Engineer: A phenylalanine in a loop, just ahead of a helix, marks this site on Mediator of RNA polymerase II transcription subunit 31 from Phaeosphaeria nodorum. The binder is a nanobody, numbered sequentially rather than by an antibody scheme.

The target sequence is: MASPPAQERPDVPLHGGFTRFELELEFVQCLANPVYLNYLATQKYFDKPEFVAYLDYLQYFAEPKYIKFLHHPGPTLRALELLQQERFRQDIITPGLANKLQIEGQRNAVPSQKD

The starting nanobody is: EVQLLESGGGEVQPGGSLRLSCAASGFFFGKFWMSWYRQAPGKQREWVSTILLSGRTTYAESVKGRFTISRDNAKNTLYLQMSSLRAEDTAVYYCAALDAAGIFLPGLGEEAYYYWGQGTLVTVKP

Predicted starting complex, target first:
């Protein structure tokens, strides 16, 4: 379900003096870019079950104590939610769809709950 | 095919400066985190500096204030500006590219997502 909190990951710098949390934060924010999603599809990342599990794990950024680190939480978390759907992962390999989504500024296969 | 080619190494006097370049091809350079490493004779390879996709940088304590990492995504090139060089900076310098999407995937190890250059030698004369 929701990924374990950062407390279960070692906070040891892996490369370049960045912690794992810092590197995950950098990566998850790339997911708001549909061109980057198309890149991931072309590199066959969505064909790896471990990568799909990693995307599920990254949903911990939706928790209140982590969402504050995201520069664009709405688009980022929506992209992450869409990526949990196999249909969306299959569709984003089409470069026209990625380009259309970027131009239109909408990524809403998952409705936002407006309060 | 991924290729990383370092250049700009050479001999320099203590206190001198060099600028290393790393020309990249065969991958989406702008989607990768980039680092410099170095290996002195008889020592293990050590990390020098990293630049992330966001532009954030870090440096090993031994080079802070003397080295500056930068990248030019339009030219697919990574740079290391080295100044105030010391004898202990003598090493072969390697650039490395790291695929941000793969680094934490189980079963393949971190090394599966690193690409390395062949290195360029920097010699700081005694």
């Amino acid at each position: 379900m929701a990924s374990p909190p950062a407390q279960e990951r070692p906070d040891v710098p892996l490369h370049g003096g960045f912690t794992r949390f810092e590197l995950e934060l950098e990566f998850v924010q790339c997911l708001a870019n549909p061109v980057y999603l198309n890149y991931l599809a072309t590199q066959k990342y969505f064909d790896k079950p471990e990568f799909v599990a990693y995307l599920d794990y990254l949903q911990y950024f939706a928790e209140p104590k982590y969402i504050k680190f995201l520069h664009h939480p709405g688009p980022t978390l929506r992209a992450l939610e869409l990526l949990q759907q196999e249909r969306f992962r299959q569709d984003i390999i089409t470069p026209g769809l990625a380009n259309k989504l970027q131009i239109e500024g909408q990524r809403n296969a998952v409705p936002s709950q407006k309060d | 095919e991924v290729q990383l080619l370092e250049s700009g190494g050479g001999e320099v006097q203590p206190g001198g400066s060099l600028r290393l370049s790393c020309a990249a091809s065969g991958f989406f350079f702008g989607k990768f985190w980039m680092s410099w490493y170095r290996q002195a004779p008889g020592k293990q390879r050590e990390w020098v500096s990293t630049i992330l996709l966001s532009g954030r940088t870090t440096y090993a304590e031994s080079v802070k204030g003397r080295f500056t990492i930068s990248r030019d995504n339009a030219k697919n090139t990574l740079y290391l500006q080295m100044s105030s060089l010391r004898a202990e900076d003598t090493a072969v310098y390697y650039c490395a590219a790291l695929d941000a999407a793969g680094i934490f995937l189980p079963g393949l190890g971190e090394e599966a997502y690193y690409y390395w250059g062949q290195g360029t030698l920097v010699t700081v004369k005694p």

Analyst: That residue is the target's Phe18, covered by the binder's CDR2, while CDR1 and CDR3 reach the neighbouring helices. Every verdict on binding, like every structure, comes from prediction rather than measurement.

Engineer: What does T58S in CDR2 do?

Analyst: The modelled interface improves, and this becomes the baseline. Serine keeps threonine's hydrogen bond to the target's Gly16 backbone and still rests against Phe18. The hydroxyl probably fits this loop more comfortably without a methyl beside it.

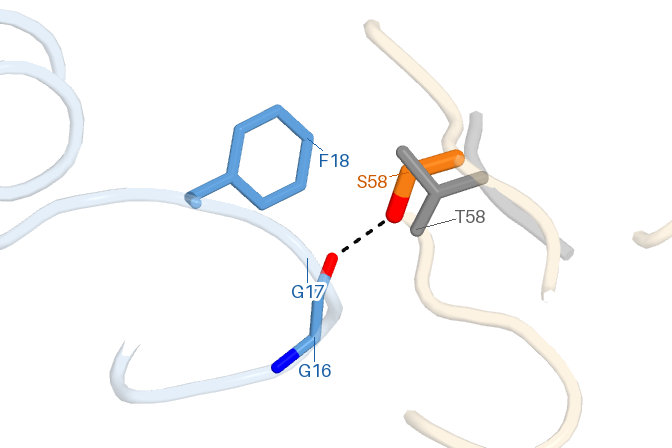
T58S, with the old side chain gray, the new one orange, and target Gly16, Gly17 and Phe18 blue. Throughout, dashed lines are the polar contacts of just the one model drawn; a bond that most other predictions lack is treated as absent in the text.

Engineer: And Y114F, in CDR3?

Analyst: Predicted affinity is slightly lower, so tyrosine stays. The ring still meets the target's His15 but cannot hydrogen-bond to it. Other contacts move too, so that bond may not be the cause.

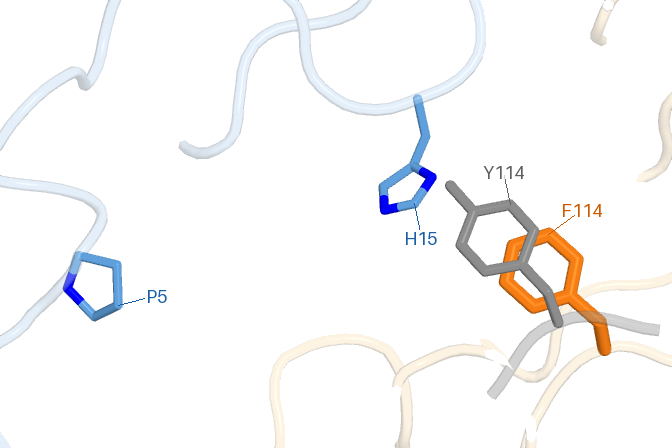
Y114F with target Pro5 and His15.

Engineer: How about W33I, S58W, F104W and L105W together?

Analyst: This candidate is far less likely to bind, by the model, and is dropped. It has no reliable placement on the target. In the baseline, binder Trp33 and Phe104 meet target Leu23, while binder Leu105 lies among aromatic rings. The added tryptophans may crowd the interface, but no single edit can be blamed.

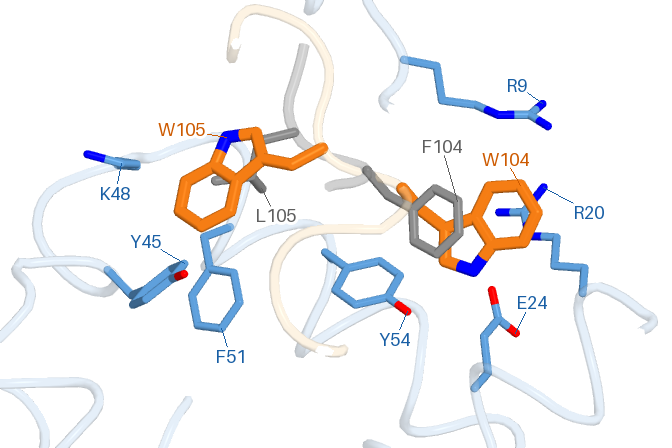
F104W and L105W with target residues including Arg20, Tyr45, Phe51 and Tyr54.

Engineer: What comes of G107S in CDR3?

Analyst: Predicted affinity is about the same, and glycine stays. Serine adds hydrogen bonds to the target's Glu50 where glycine had no lasting contact. However, the binder shifts and its Pro106 leaves Glu50, so gains and losses may cancel.

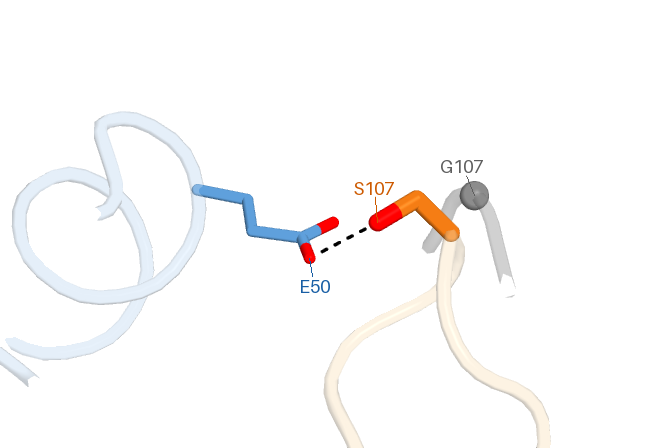
G107S with target Glu50.

Engineer: And G30S in CDR1?

Analyst: The predicted effect is neutral, leaving the baseline as it is. Neither residue holds a steady contact with the target, which may explain the indifference.

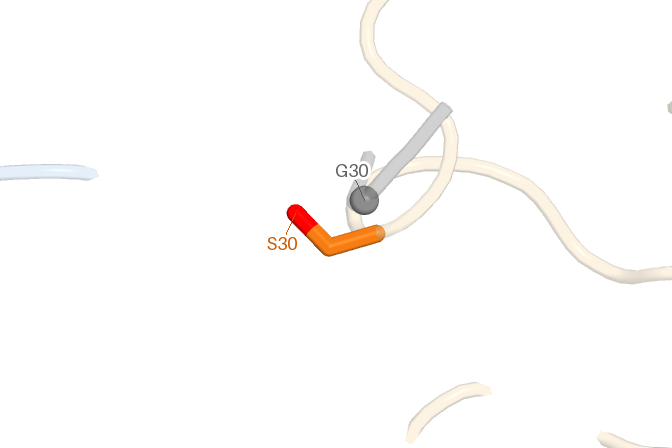
G30S, with no target residue near enough to draw.

Engineer: What happens with F104D in CDR3?

Analyst: Predicted affinity decreases, so phenylalanine stays. Its ring lies against the target's Leu14, Arg20, Leu23, Glu24 and Tyr54. In a shifted pose, aspartate sits by target Phe51 and Tyr54, close to the negative Glu50. Lost nonpolar surface and charge repulsion probably both cost.

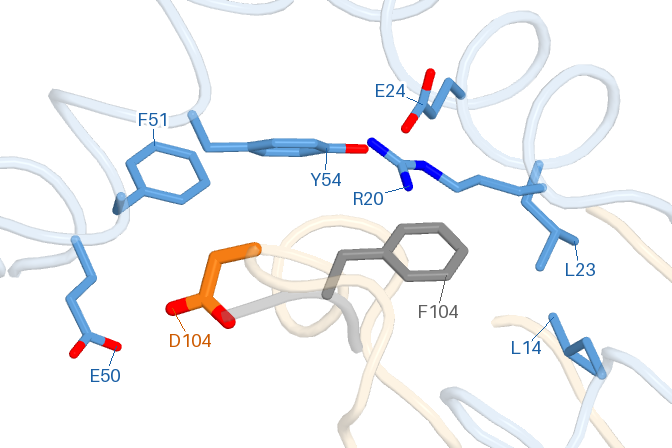
F104D with target residues including Leu23, Glu50, Phe51 and Tyr54.

Engineer: How does S58L fare?

Analyst: The modelled interface deteriorates sharply, and serine remains. Leucine reaches the target's Gly17 and Phe18, but the hydrogen bond to Gly16 goes and the binder shifts. A branched, nonpolar side chain seems a poor partner for this stretch of backbone.

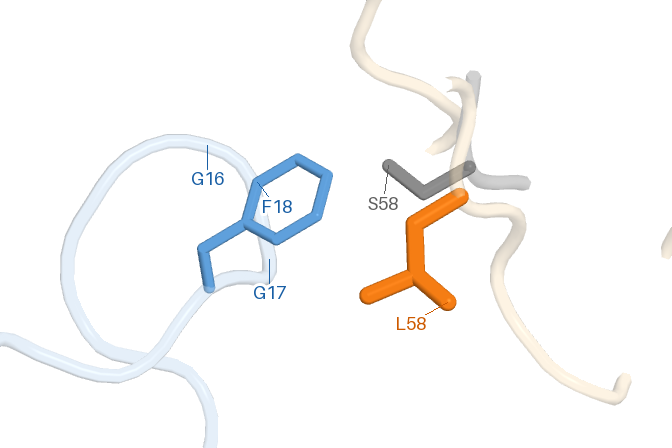
S58L with target Gly16, Gly17 and Phe18.

Engineer: What about F28T, G30S, T57A and G102R, spread over all three CDRs?

Analyst: Predicted affinity increases, and all four enter the baseline. Binder Thr28 meets target Tyr39 as phenylalanine did, and Ser30 stays clear. Positions 57 and 102 still only graze target Phe18 and Tyr45, respectively. The pose shifts, giving binder Leu53 a backbone hydrogen bond to target Glu26. The gain may come from that resettling, though no one edit earns the credit.

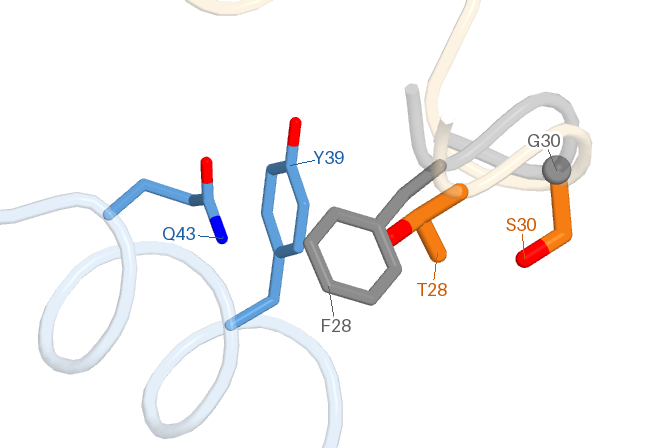
F28T and G30S with target Tyr39 and Gln43.

Engineer: What does G107S do on this baseline?

Analyst: The modelled interface is no better or worse, so glycine is kept. This time neither residue engages the target steadily. Serine's earlier bonds to target Glu50 apparently depend on the pose.

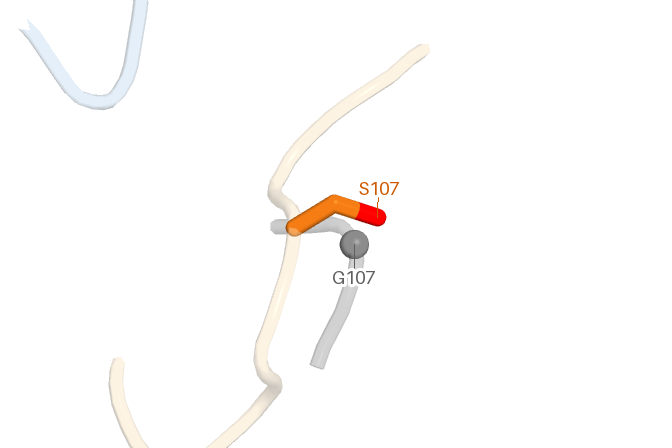
G107S, with no target residue within drawing range.

Engineer: And F32Y in CDR1?

Analyst: Predicted affinity hardly moves, and the edit is left out. Either ring only brushes the target's Tyr39, so the added hydroxyl seems to find little to do.

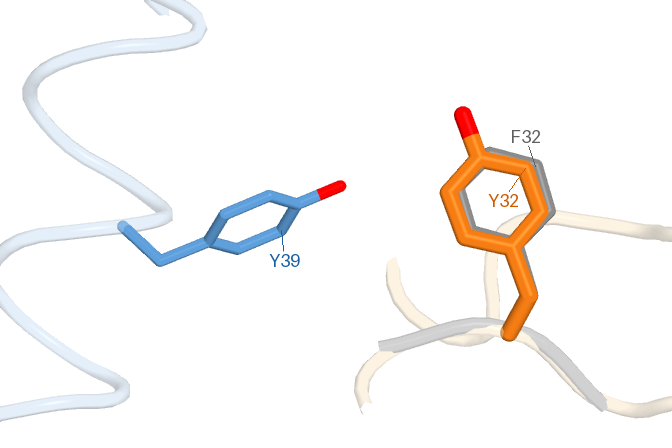
F32Y with target Tyr39.

Engineer: Suppose a candidate combines K31F, S58G, G107S and Y114D?

Analyst: It is about as likely to bind, by the model, and the baseline holds. Binder Phe31 adds target Val35 to lysine's contacts with Tyr36 and Tyr39. Gly58 and Asp114 give up the hydrogen bonds to target Gly16 and His15, while Ser107 only skims the surface. These changes may offset one another.

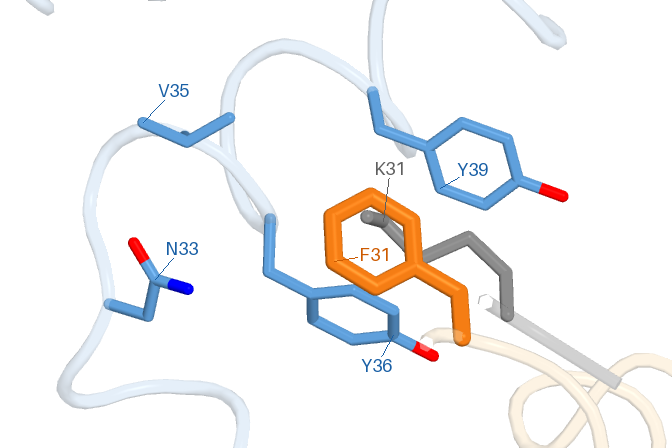
K31F with target Asn33, Val35, Tyr36 and Tyr39.

Engineer: What about L98M in CDR3?

Analyst: The predicted effect is negative, so leucine stays. Both side chains lean on the target's His15, which leaves the result unexplained locally. Farther away, binder Leu53 loses its backbone bond to target Glu26, which may contribute.

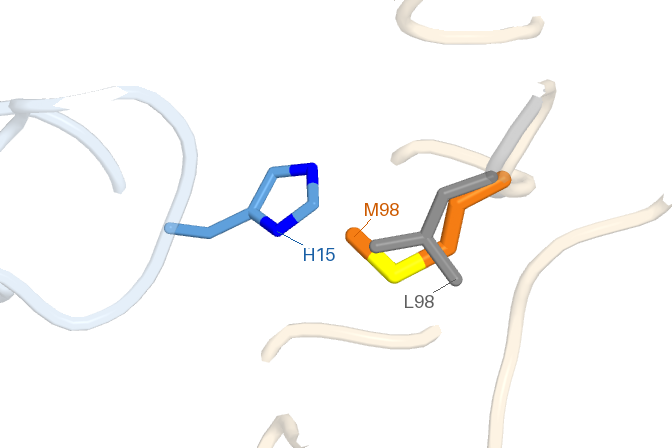
L98M with target His15.

Engineer: How do K31F, A57T, S58G and A100P do together?

Analyst: Predicted affinity is essentially unchanged, and none is carried forward. Binder Phe31 again gains target Val35, and Gly58 again loses the bond to target Gly16. Positions 57 and 100 remain marginal contacts, so a similar trade may be at work.

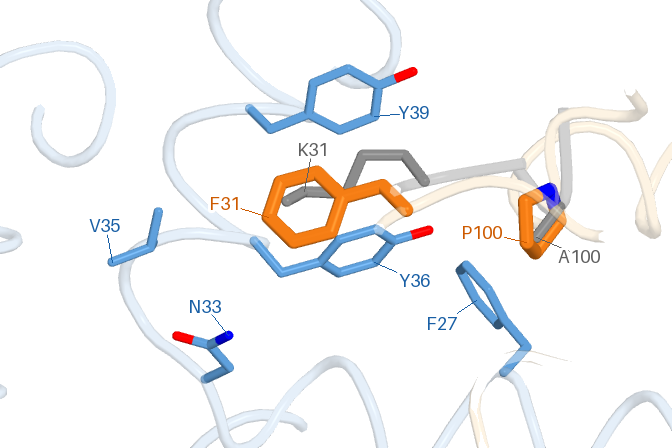
K31F and A100P with target residues including Phe27, Val35, Tyr36 and Tyr39.

Engineer: And T28M, L53K, D99W and A100V?

Analyst: Predicted affinity is far lower, and the baseline stands. No trustworthy pose emerges, so only the old contacts offer clues. Binder Leu53 lies against target Glu26 and Cys30, and binder Asp99 hydrogen-bonds to target Tyr39 and Tyr45. Tryptophan cannot accept those bonds as a carboxylate does, but its share of the damage is unknown.

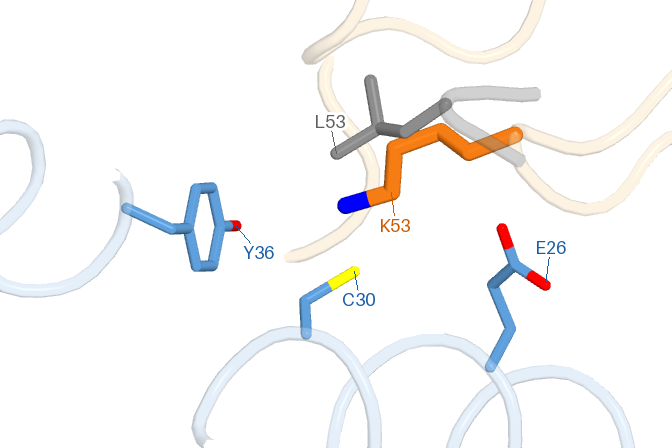
L53K with target Glu26, Cys30 and Tyr36.

Engineer: What of K31F, L53I, S58N and I103V?

Analyst: The modelled interface deteriorates, and the set is dropped. In the baseline, binder Ile103 nestles among target Leu23, Glu24, Phe27 and Tyr54, with a backbone bond to Arg20. Valine exchanges all that for His15. Binder Ile53 loses the bond to target Glu26, although Asn58 bonds to the target's Gly16 and Gly17 and Phe31 reaches its Val35. Leaving the helical patch is a plausible cause, but it is not isolated.

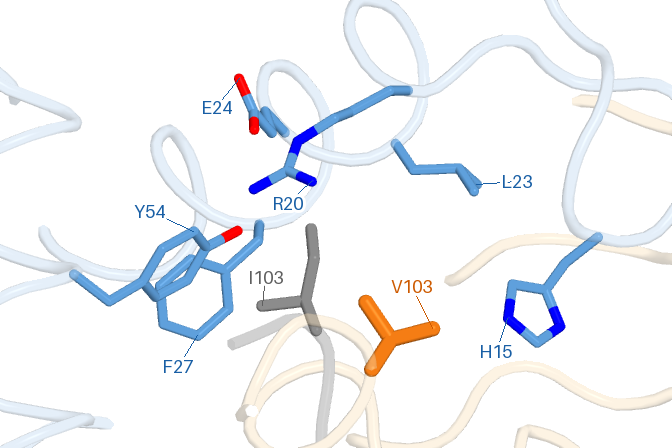
I103V with target His15, Arg20, Leu23, Glu24, Phe27 and Tyr54.

Engineer: What does S58W do alone?

Analyst: It makes the candidate less likely to bind, by the model, so serine stays. Like leucine, tryptophan touches target Gly17 and Phe18 but forfeits the Gly16 bond. Leucine costs more on its own baseline, so size alone probably does not set the penalty.

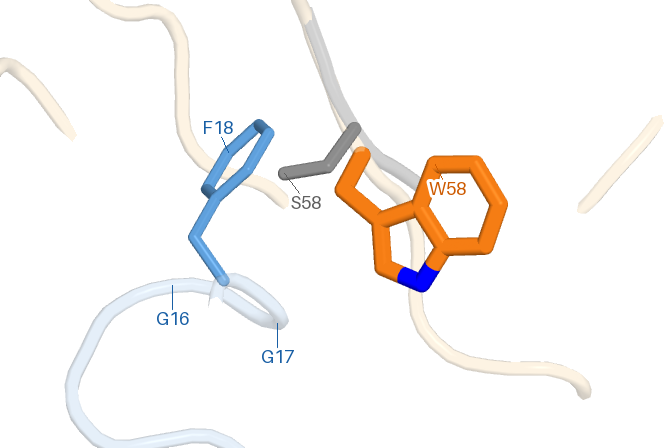
S58W with target Gly16, Gly17 and Phe18.

Engineer: How about Y114N?

Analyst: Predicted affinity is slightly higher, and asparagine joins the baseline. It gives up tyrosine's contact with target His15, hydrogen bond included, so that bond appears dispensable. Elsewhere, binder Leu105 gains a backbone bond to target Arg20. CDR3 may settle a little better, though the local contacts do not explain the gain.

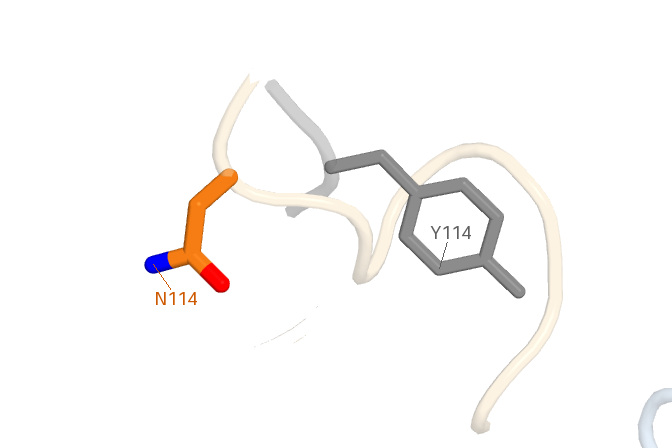
Y114N, with the old binder laid onto the new pose and no target residue close enough to draw.

Engineer: And A101F in CDR3?

Analyst: Predicted affinity decreases, and alanine remains. The ring keeps alanine's contact with target Tyr45 and adds Lys48 and Phe51. Across the interface, however, binder Thr50 leaves target Phe18 and Ser58 loses its bond to target Gly16. The extra bulk may ease CDR2 out of place.

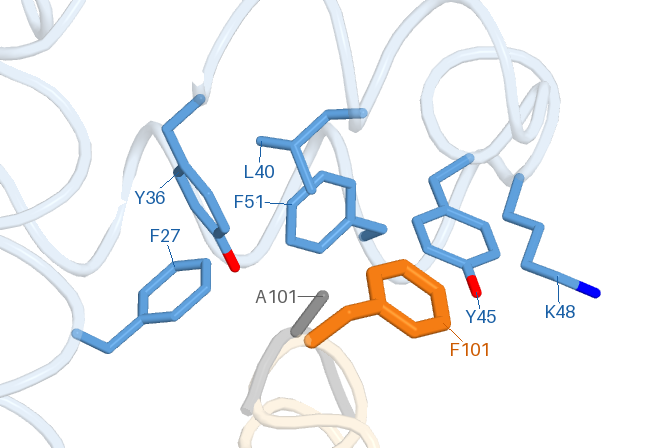
A101F with target residues including Tyr45, Lys48 and Phe51.

Engineer: Which candidate ranks highest overall?

Analyst: The one carrying F28T, G30S, T57A, T58S, G102R and Y114N. Its predicted affinity is far higher than the start's, and its interface is modelled with confidence.

Its sequence is: EVQLLESGGGEVQPGGSLRLSCAASGFTFSKFWMSWYRQAPGKQREWVSTILLSGRASYAESVKGRFTISRDNAKNTLYLQMSSLRAEDTAVYYCAALDAARIFLPGLGEEAYNYWGQGTLVTVKP

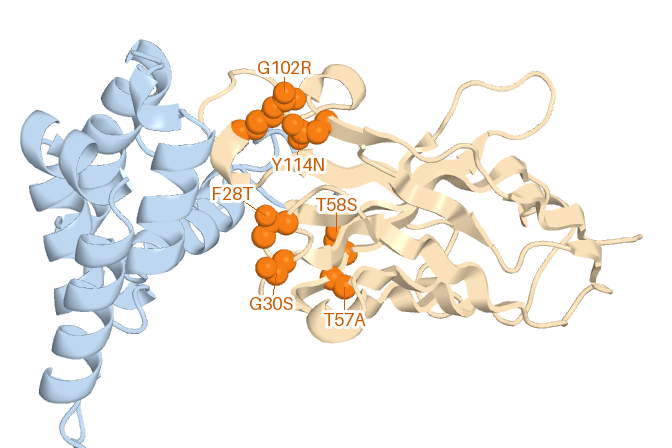
The whole final complex, with the target pale blue, the binder pale orange, and side chains that differ from the start as orange spheres.

Engineer: So what does this target want from a binder?

Analyst: At the loop, the predictions favor surrounding target Phe18 with binder Thr50, Leu52 and Arg56, plus a small hydroxyl side chain at 58 that bonds to the target's Gly16 backbone. The acidic helix beside it takes polar partners: binder Arg56 pairs with target Glu22, while Trp33, Ser54 and the Leu53 backbone bond to target Glu26.

Across the helices, they favor hydrophobic side chains at binder positions 103 and 104. Ile103 ends up on the target's Leu23 and Glu24, where Phe104 starts, and Phe104 takes over from Leu105 at the target's Tyr45 and Phe51. Binder Asp99 supplies an acceptor for target Tyr39 and Tyr45, and the CDR3 backbone bonds to target Arg20. Several of these roles rest on modelled contacts or grouped edits alone.

The predictions disfavor leucine or tryptophan at binder position 58, aspartate at 104, methionine at 98 and phenylalanine at 101, while tolerating modest edits at 30, 32 and 107. They favor keeping CDR2 and CDR3 seated together over adding contacts at any one position.